# Editing an antibody Fv against a DUF6429 domain-containing protein

The target is a DUF6429 domain-containing protein, or possibly one domain of it: MNNDLREKVKELTLILLYLTSWEEELLDMKYRRSWKGYDFGILDELADDDLISSGHRSKSVAITDAGINKAKVLLKKYEIEVN

The starting Fv, with heavy and light chains each numbered sequentially: VH: QVQLVQSGAEVKKPGSSVKVSCKASGYTFKNDFIHWVRQAPGQGLEWIGWIYPSYGVTEYNEKFKGKATITADESTNTAYMELSSLRSEDTAVYYCARGPDIGTLLYWGQGTLVTVSS VL: DIQMTQSPSTLSASVGDRVTITCRSSQSLNDTLNRGKLEWYQQKPGKAPKLLIYKASKLESGVPARFSGSGSGTEFTLTISSLQPDDFATYYCFQNYKSPFTFGQGTKVEVK

Folding the sequences together gives this model.
Amino acid sequence: MNNDLREKVKELTLILLYLTSWEEELLDMKYRRSWKGYDFGILDELADDDLISSGHRSKSVAITDAGINKAKVLLKKYEIEVN
Amino acid sequence: QVQLVQSGAEVKKPGSSVKVSCKASGYTFKNDFIHWVRQAPGQGLEWIGWIYPSYGVTEYNEKFKGKATITADESTNTAYMELSSLRSEDTAVYYCARGPDIGTLLYWGQGTLVTVSS
Amino acid sequence: DIQMTQSPSTLSASVGDRVTITCRSSQSLNDTLNRGKLEWYQQKPGKAPKLLIYKASKLESGVPARFSGSGSGTEFTLTISSLQPDDFATYYCFQNYKSPFTFGQGTKVEVK
């Protein structure tokens, strides 16, 4: 996979993580989680970019505030309407 | 320390255009939204739109579509707003603002007064 | 568009008073995260606005603890527990739930 295509896969993966995410409340904090249903190499890169946070052995990731913001911009870039 | 410095006051005739600049210093635009907000004399605040410079993605208040054009130049850390076909009711102070979330206006420029008079 | 209506428009108060400003939205501001997408800004004459409260109730760093925000859905409140001389200003609520983002008309807090 070339670098341009890999960047698009990362963008689309973040969009999918966001669109399939759910709200969770823990210790009086609310955040969005999504399942680890994607390439682990891509998920690792998204985590390195501080867009998601993944716990060891967790089946899901938390989407950071930066990740949520970037997903919303990408939805607009890709012209995906959400309500 | 983060600062947003805007271009100086402008006096314009009706029908002309103006381009206001907003230069950031002490910070890079990693994940950042730049907003424009106006305030007519003695009036409240109105949101114009935002730009996400990394992707060039914009969102406008429909009221200002066709009036305002928001752009950014990452190489100079500067955002711009151009107002076209100026009318007297476009007289206002125009602020740039930025924040880490899509709609949180944490850092503000000092404002740019645009006066439109015959 | 979501309209934001503040009350009162003008408020006369003395130092030490408890001040309450209400902001009502024409639509619910809760997202799927159940967070109020509402902020409060303070503005003094000739100055840019200053963020006080975000996510309806979160106090921005460096803002005095006498400021607090509450509410959800369509009704939100900014409270100043004991008004100080520095607090005479105009206050705006702002929704960032749905484009276009909109401000309330403002509440001027002035010396009684």

All structures and binding changes here come from a computational model judging predicted interfaces, and none is measured.

1. The first variant combines heavy I102P and light T32I. Heavy I102, in CDR-H3, lies against target K72 and hydrogen-bonds through its backbone to target N69, while light T32, in CDR-L1, just grazes target E23 and R32. In complex with the target, the pair is predicted to reduce affinity sharply, and the starting design remains the baseline. The model cannot place the variant reliably. Proline has no backbone NH and restricts the loop, which could disturb the approach to target N69, but the two edits cannot be separated here.

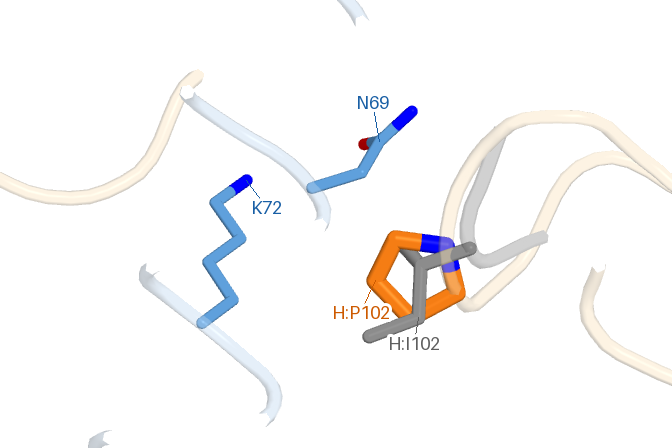
Heavy I102P beside target N69 and K72, with the old side chain gray, the new one orange and target residues blue, as in all the close-ups. The close-ups each come from a single predicted structure, whose polar contacts are dashed; the text counts only contacts that most of the models share.

2. Heavy P100G changes a CDR-H3 proline whose backbone hydrogen-bonds to target N69. Once the edit is made, the predicted interaction is badly undermined, and no dependable docking emerges. Glycine could offer the same carbonyl, so the likelier loss is the ring, which may hold the loop in a shape that fits the target.

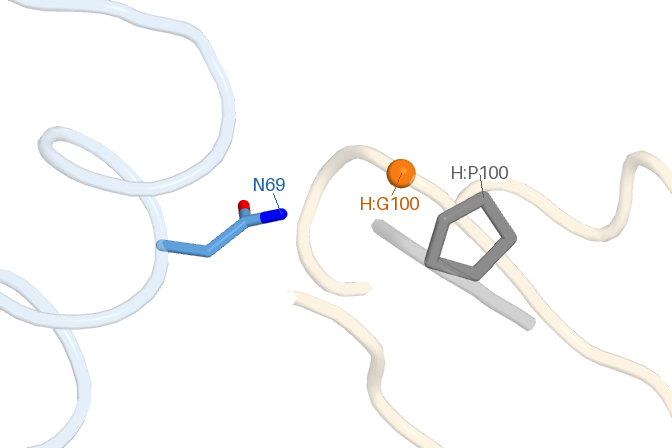
Heavy P100G with target N69.

3. Heavy Y55R and heavy V57I both fall in CDR-H2. Heavy Y55 hydrogen-bonds to target K70 and rests against K70, V73, L74 and K77, and heavy V57 touches target V73, K76 and K77. With these edits, computed binding comes out far weaker than for the baseline, and the binding mode is uncertain. Arginine brings positive charge to a lysine-rich helical surface, and isoleucine may crowd it. Either could be responsible.

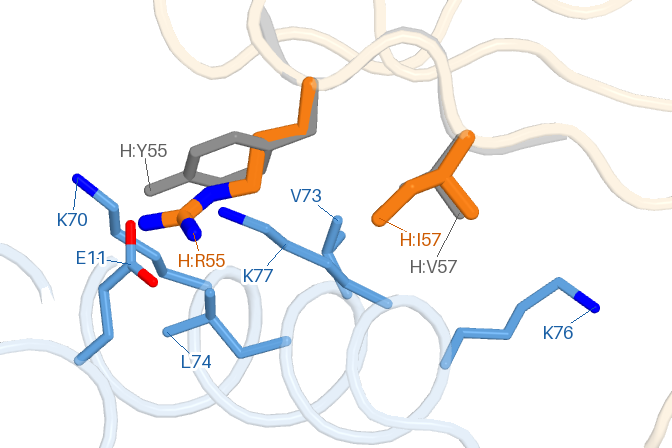
Heavy Y55R and V57I, laid onto the baseline pose, with target E11, K70, V73, L74, K76 and K77.

4. Next come heavy N31L and light T32E. Heavy N31, in CDR-H1, only brushes target K70, and light T32 is similarly marginal at target E23 and R32. The binder bearing both is predicted to perform about like the baseline, and neither is carried forward. The leucine settles against target A66 and the glutamate hydrogen-bonds to target Y18, while the bond from heavy P100 to target N69 disappears. These gains and losses may roughly cancel.

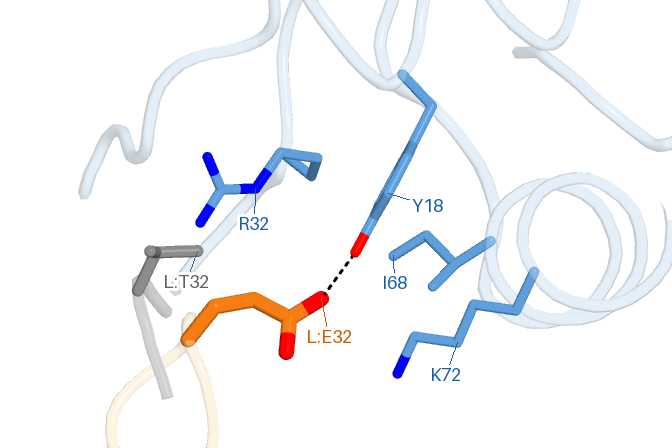
Light T32E with target Y18, R32, I68 and K72.

5. Heavy Y55F removes only the hydroxyl from the tyrosine that bonds to target K70 and covers V73, L74 and K77. This is a strongly affinity-reducing change in the model, which finds no convincing arrangement for the complex. Since the ring survives, the hydroxyl appears to matter, perhaps because a polar tip suits the charged groups around this hydrophobic patch.

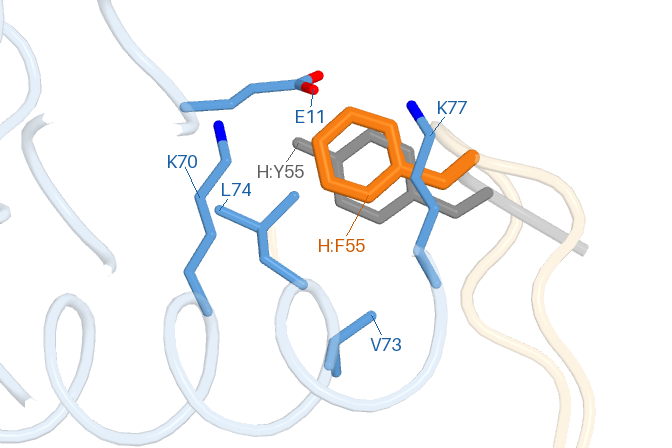
Heavy Y55F with target E11, K70, V73, L74 and K77.

6. Heavy E59Y replaces a CDR-H2 glutamate that makes only glancing contact with target K76. Once it is made, the modelled interaction is severely weakened and the docking becomes unreliable. So faint a contact does not explain the size of the drop. The acid may help at longer range near the target's lysines, or an aromatic ring may not fit.

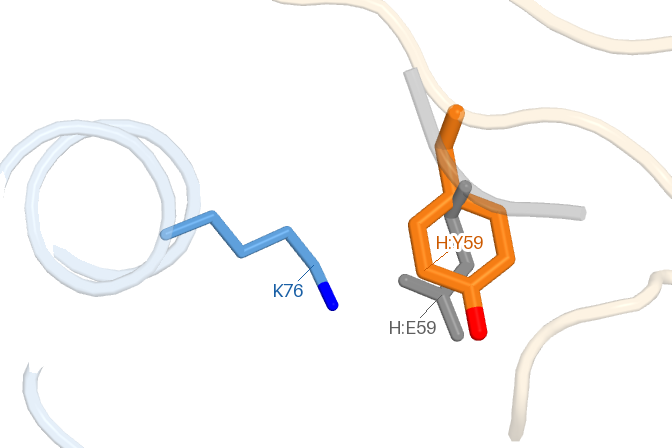
Heavy E59Y with target K76.

7. Heavy E59Y, at the fringe of target K76, now comes with light L33N, which replaces a CDR-L1 leucine lying against target R32. With the pair, predicted binding again falls far below the baseline, with no settled placement. Heavy E59Y does that much alone, so we learn little about the asparagine.

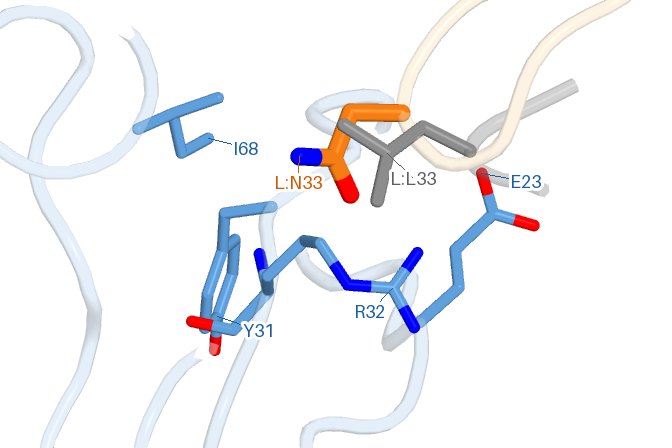
Light L33N, laid onto the baseline pose, with target E23, Y31, R32 and I68.

8. Light T32D puts aspartate in place of the threonine that skims target E23 and R32. The binder bearing it is predicted to outperform the baseline, and it becomes the new baseline. The aspartate forms a salt bridge with target R32, on a strand, which probably accounts for the gain. Glutamate in variant 4 reached target Y18 instead, suggesting that side-chain length matters along with charge, although that variant carried a second edit.

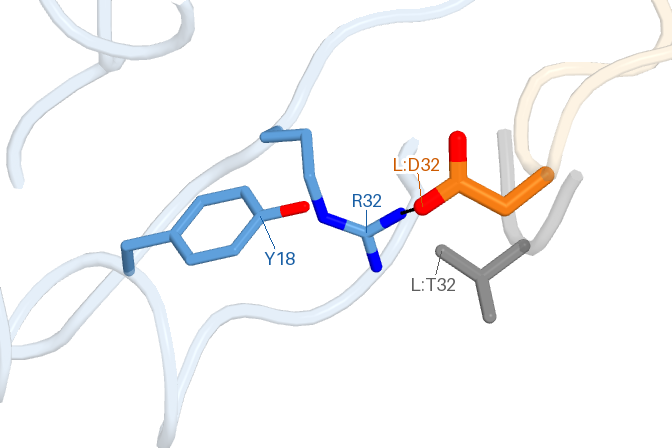
Light T32D with target Y18 and R32.

9. Heavy F33I changes the CDR-H1 phenylalanine that sits over target N69 and V73. For the complex, this is predicted to be a large loss of affinity. Isoleucine scarcely reaches target V73 and no longer covers N69. Heavy W50 and E59 gain contact with target K76, and heavy Y55 bonds to target E11, but these do not compensate. The broad, flat ring seems to fill a space against the helix that a smaller, branched side chain cannot.

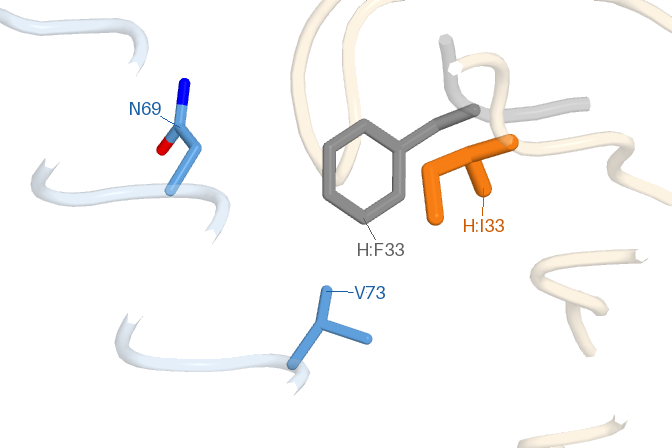
Heavy F33I with target N69 and V73.

10. Heavy Y52A and heavy P100L alter the CDR-H2 tyrosine resting on target V73 and the proline whose backbone bonds to target N69. Once both are made, the computed interaction is greatly undermined, and no trustworthy complex results. Alanine would leave target V73 less covered and leucine would loosen CDR-H3, though the share of each is unknown.

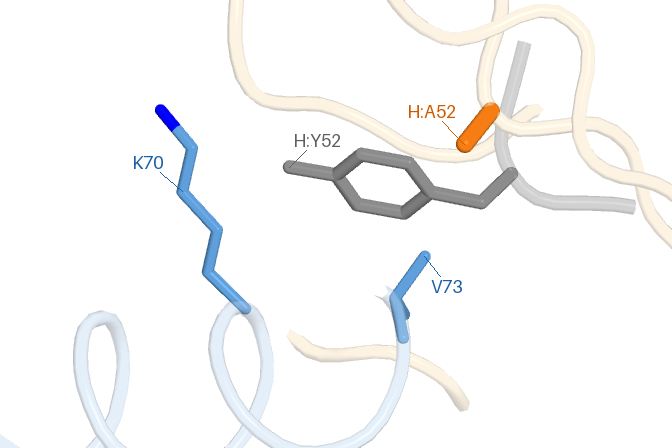
Heavy Y52A with target K70 and V73.

11. Heavy E59W is paired with light L33R. Heavy E59 lightly touches target K76, and in this baseline light L33 nestles among target E23, K30 and R32. With these edits, binding is predicted to be much weaker than for the baseline, and the model cannot settle on an orientation. Tryptophan repeats the acid-to-aromatic swap of variant 6, while arginine would bring like charge toward target K30 and R32. Both are plausible liabilities.

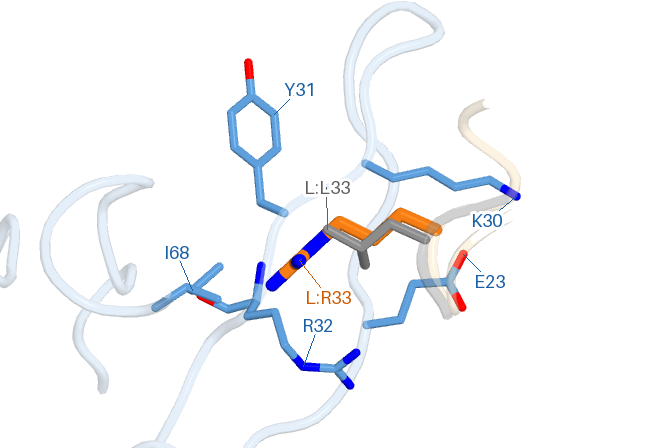
Light L33R, laid onto the baseline pose, with target E23, K30, Y31, R32 and I68.

12. Light D32L replaces the aspartate bridging to target R32 with a nonpolar residue of similar shape. The binder bearing it is predicted to underperform the baseline by a wide margin. Leucine makes no lasting contact with the target, and the heavy-chain contacts shift too. Heavy Y55 and V57 lose target K77, and heavy Y55 leaves target E11 while gaining a hydrogen bond to K70. Heavy W50 and E59 pick up target K76. The salt bridge may therefore help set how the whole Fv sits.

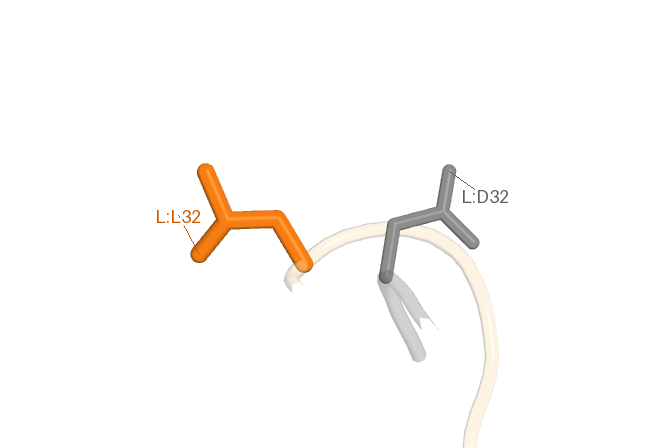
Light D32L, with the baseline binder laid onto the new pose and no target residue near enough to draw.

13. Heavy T58E and heavy P100S change a CDR-H2 threonine at the edge of target K76 and the proline bonded through its backbone to target N69. Together they are a strongly affinity-reducing change in the prediction, leaving the docking unresolved. An acid near a lysine looks reasonable, but its effect is not isolated. Losing the proline, as in variants 2 and 10, could be enough.

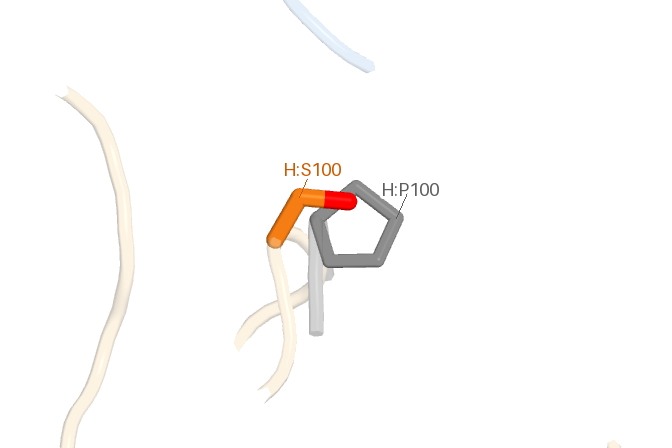
Heavy P100S, with no target residue near enough to draw.

14. Heavy I102V trims one methyl group from the isoleucine lying against target K72. Once it is made, the predicted interaction is heavily undermined, and the complex has no reliable geometry. That is a large response to a conservative edit. It suggests that the full length of isoleucine is needed to meet the aliphatic part of the lysine or to support the loop.

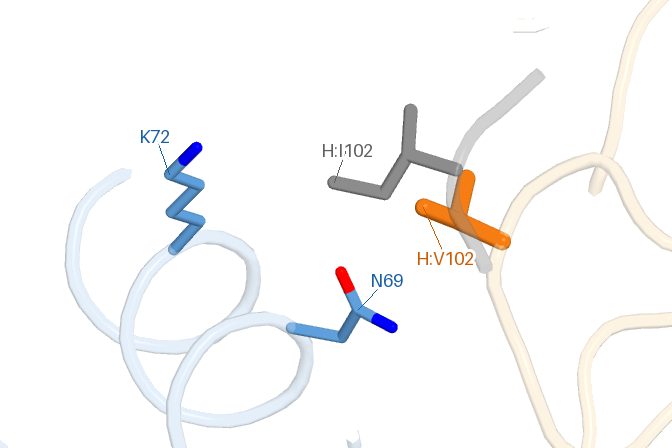
Heavy I102V with target N69 and K72.

15. Heavy L105M comes with light N34D. Heavy L105, in CDR-H3, has no persistent target contact, and light N34, in CDR-L1, only grazes target K30. With these edits, computed binding comes out stronger than for the baseline, and both are carried forward. The aspartate lies against target K30 and forms a salt bridge with it, while the methionine stays off the target. The new charge pair is the more evident explanation, but neither edit is tried alone. The bond from heavy P100 to target N69 is lost, consistent with the proline mattering more for loop shape than for that bond.

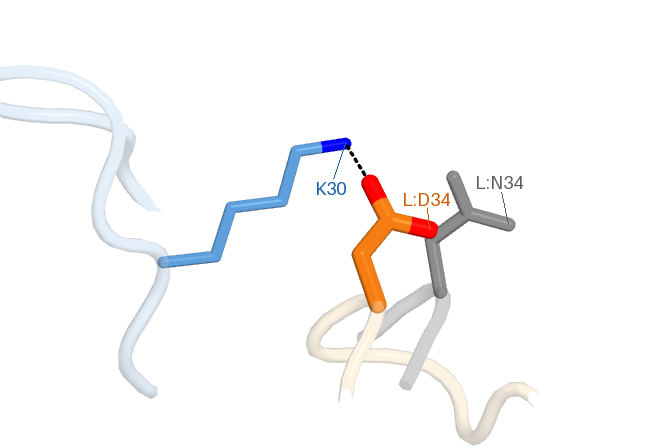
Light N34D with target K30.

16. Heavy T58W is combined with heavy I102S. In the current baseline, heavy T58 makes a backbone hydrogen bond to target K76, and heavy I102 leans on target N69 and K72. The binder bearing both is predicted to fall far short of the baseline, and its position on the target is uncertain. Serine gives up even more nonpolar surface than valine does in variant 14, and the bulky tryptophan may also disturb CDR-H2.

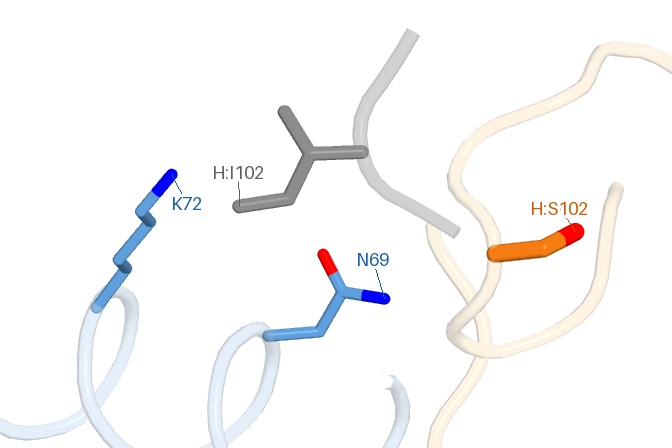
Heavy I102S, laid onto the baseline pose, with target N69 and K72.

17. Heavy Y55N replaces the tyrosine that now spreads across target E11, K70, V73, L74 and K77. In complex with the target, the variant is predicted to lose a great deal of affinity. Asparagine only just reaches target V73 and L74. Heavy W50 gains contact with target V73, but light D34 no longer lies against target K30, and light R35 loses a salt bridge with target D65. Taken with the phenylalanine result, this suggests the site needs both a long aromatic body and a polar tip.

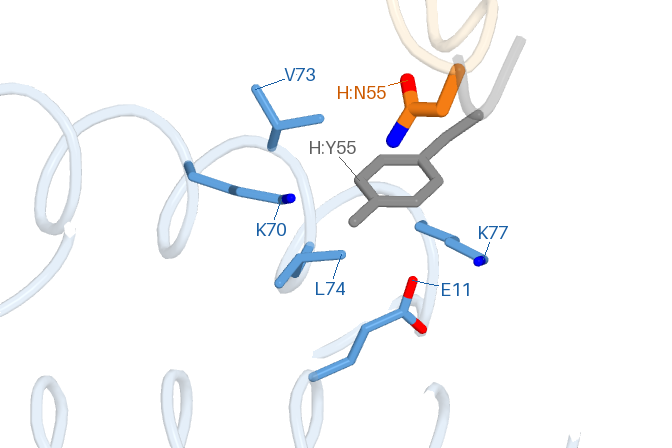
Heavy Y55N with target E11, K70, V73, L74 and K77.

18. Light R35N and light E60Q change the CDR-L1 arginine that bridges to target D65 and a CDR-L2 glutamate with no consistent target contact. Once they are made, the predicted interaction is strengthened, and both are kept. Neither new residue holds a contact with the target and the arginine's salt bridge is gone, so the contacts do not explain the gain. Light K55 still pairs with target D65, which may make the arginine dispensable, but the credit cannot be assigned to either edit.

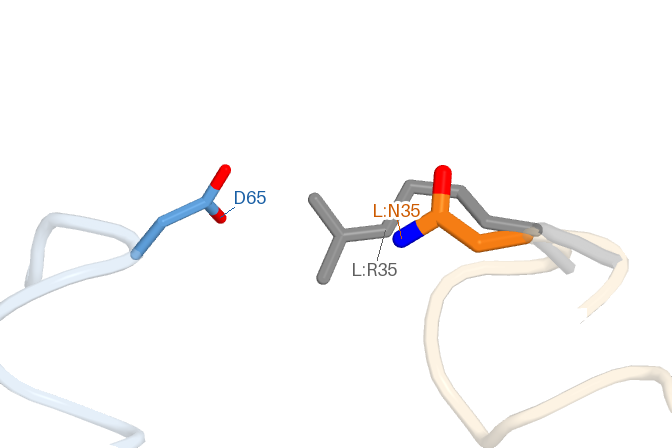
Light R35N with target D65.

Variant 18 is the best design overall. It carries heavy L105M and light T32D, N34D, R35N and E60Q, has a confidently modelled interface, and is predicted to bind far better than the start.

Its sequence is: VH: QVQLVQSGAEVKKPGSSVKVSCKASGYTFKNDFIHWVRQAPGQGLEWIGWIYPSYGVTEYNEKFKGKATITADESTNTAYMELSSLRSEDTAVYYCARGPDIGTMLYWGQGTLVTVSS VL: DIQMTQSPSTLSASVGDRVTITCRSSQSLNDDLDNGKLEWYQQKPGKAPKLLIYKASKLQSGVPARFSGSGSGTEFTLTISSLQPDDFATYYCFQNYKSPFTFGQGTKVEVK

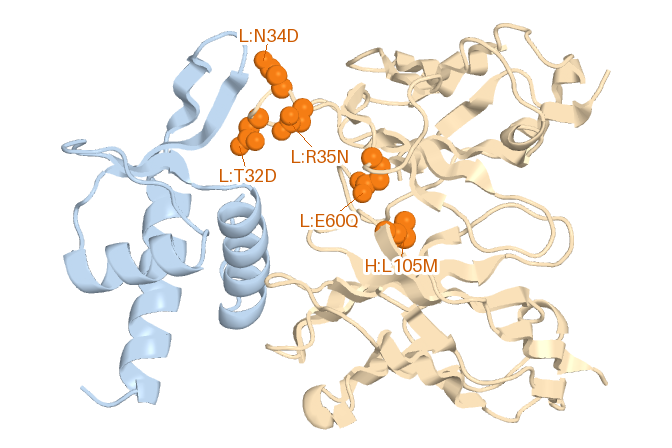
The final complex, with the target pale blue, the binder pale orange and the side chains that differ from the start as orange spheres.

The predictions favor a binder that covers the target's helical face from N69 to K77 with closely fitted aromatic and aliphatic side chains. Single edits support phenylalanine at heavy 33 over target N69 and V73, tyrosine at heavy 55 across target E11, K70, L74 and K77, and isoleucine at heavy 102 against target N69 and K72. They also support proline at heavy 100, probably for loop shape, and keeping glutamate at heavy 59. Heavy Y52 and V57 add cover around target V73, while heavy D101 and the backbone of heavy I102 hydrogen-bond to target N69, though these contacts are not tested in isolation.

On the target's strand, the predictions favor short acids facing its basic residues: aspartate at light 32 for target R32, despite target E23 nearby, and, less directly shown, aspartate at light 34 for target K30. Between them, light L33 lies against target K30, Y31 and R32, and light K55 supplies the counter-charge to target D65. The model disfavors shrinking the side chains that cover the helix, removing the heavy Y55 hydroxyl or the heavy P100 ring, putting an aromatic at heavy 59, and making light 32 hydrophobic. Added arginines near the target's basic patches also look unpromising, although they appear only in paired edits.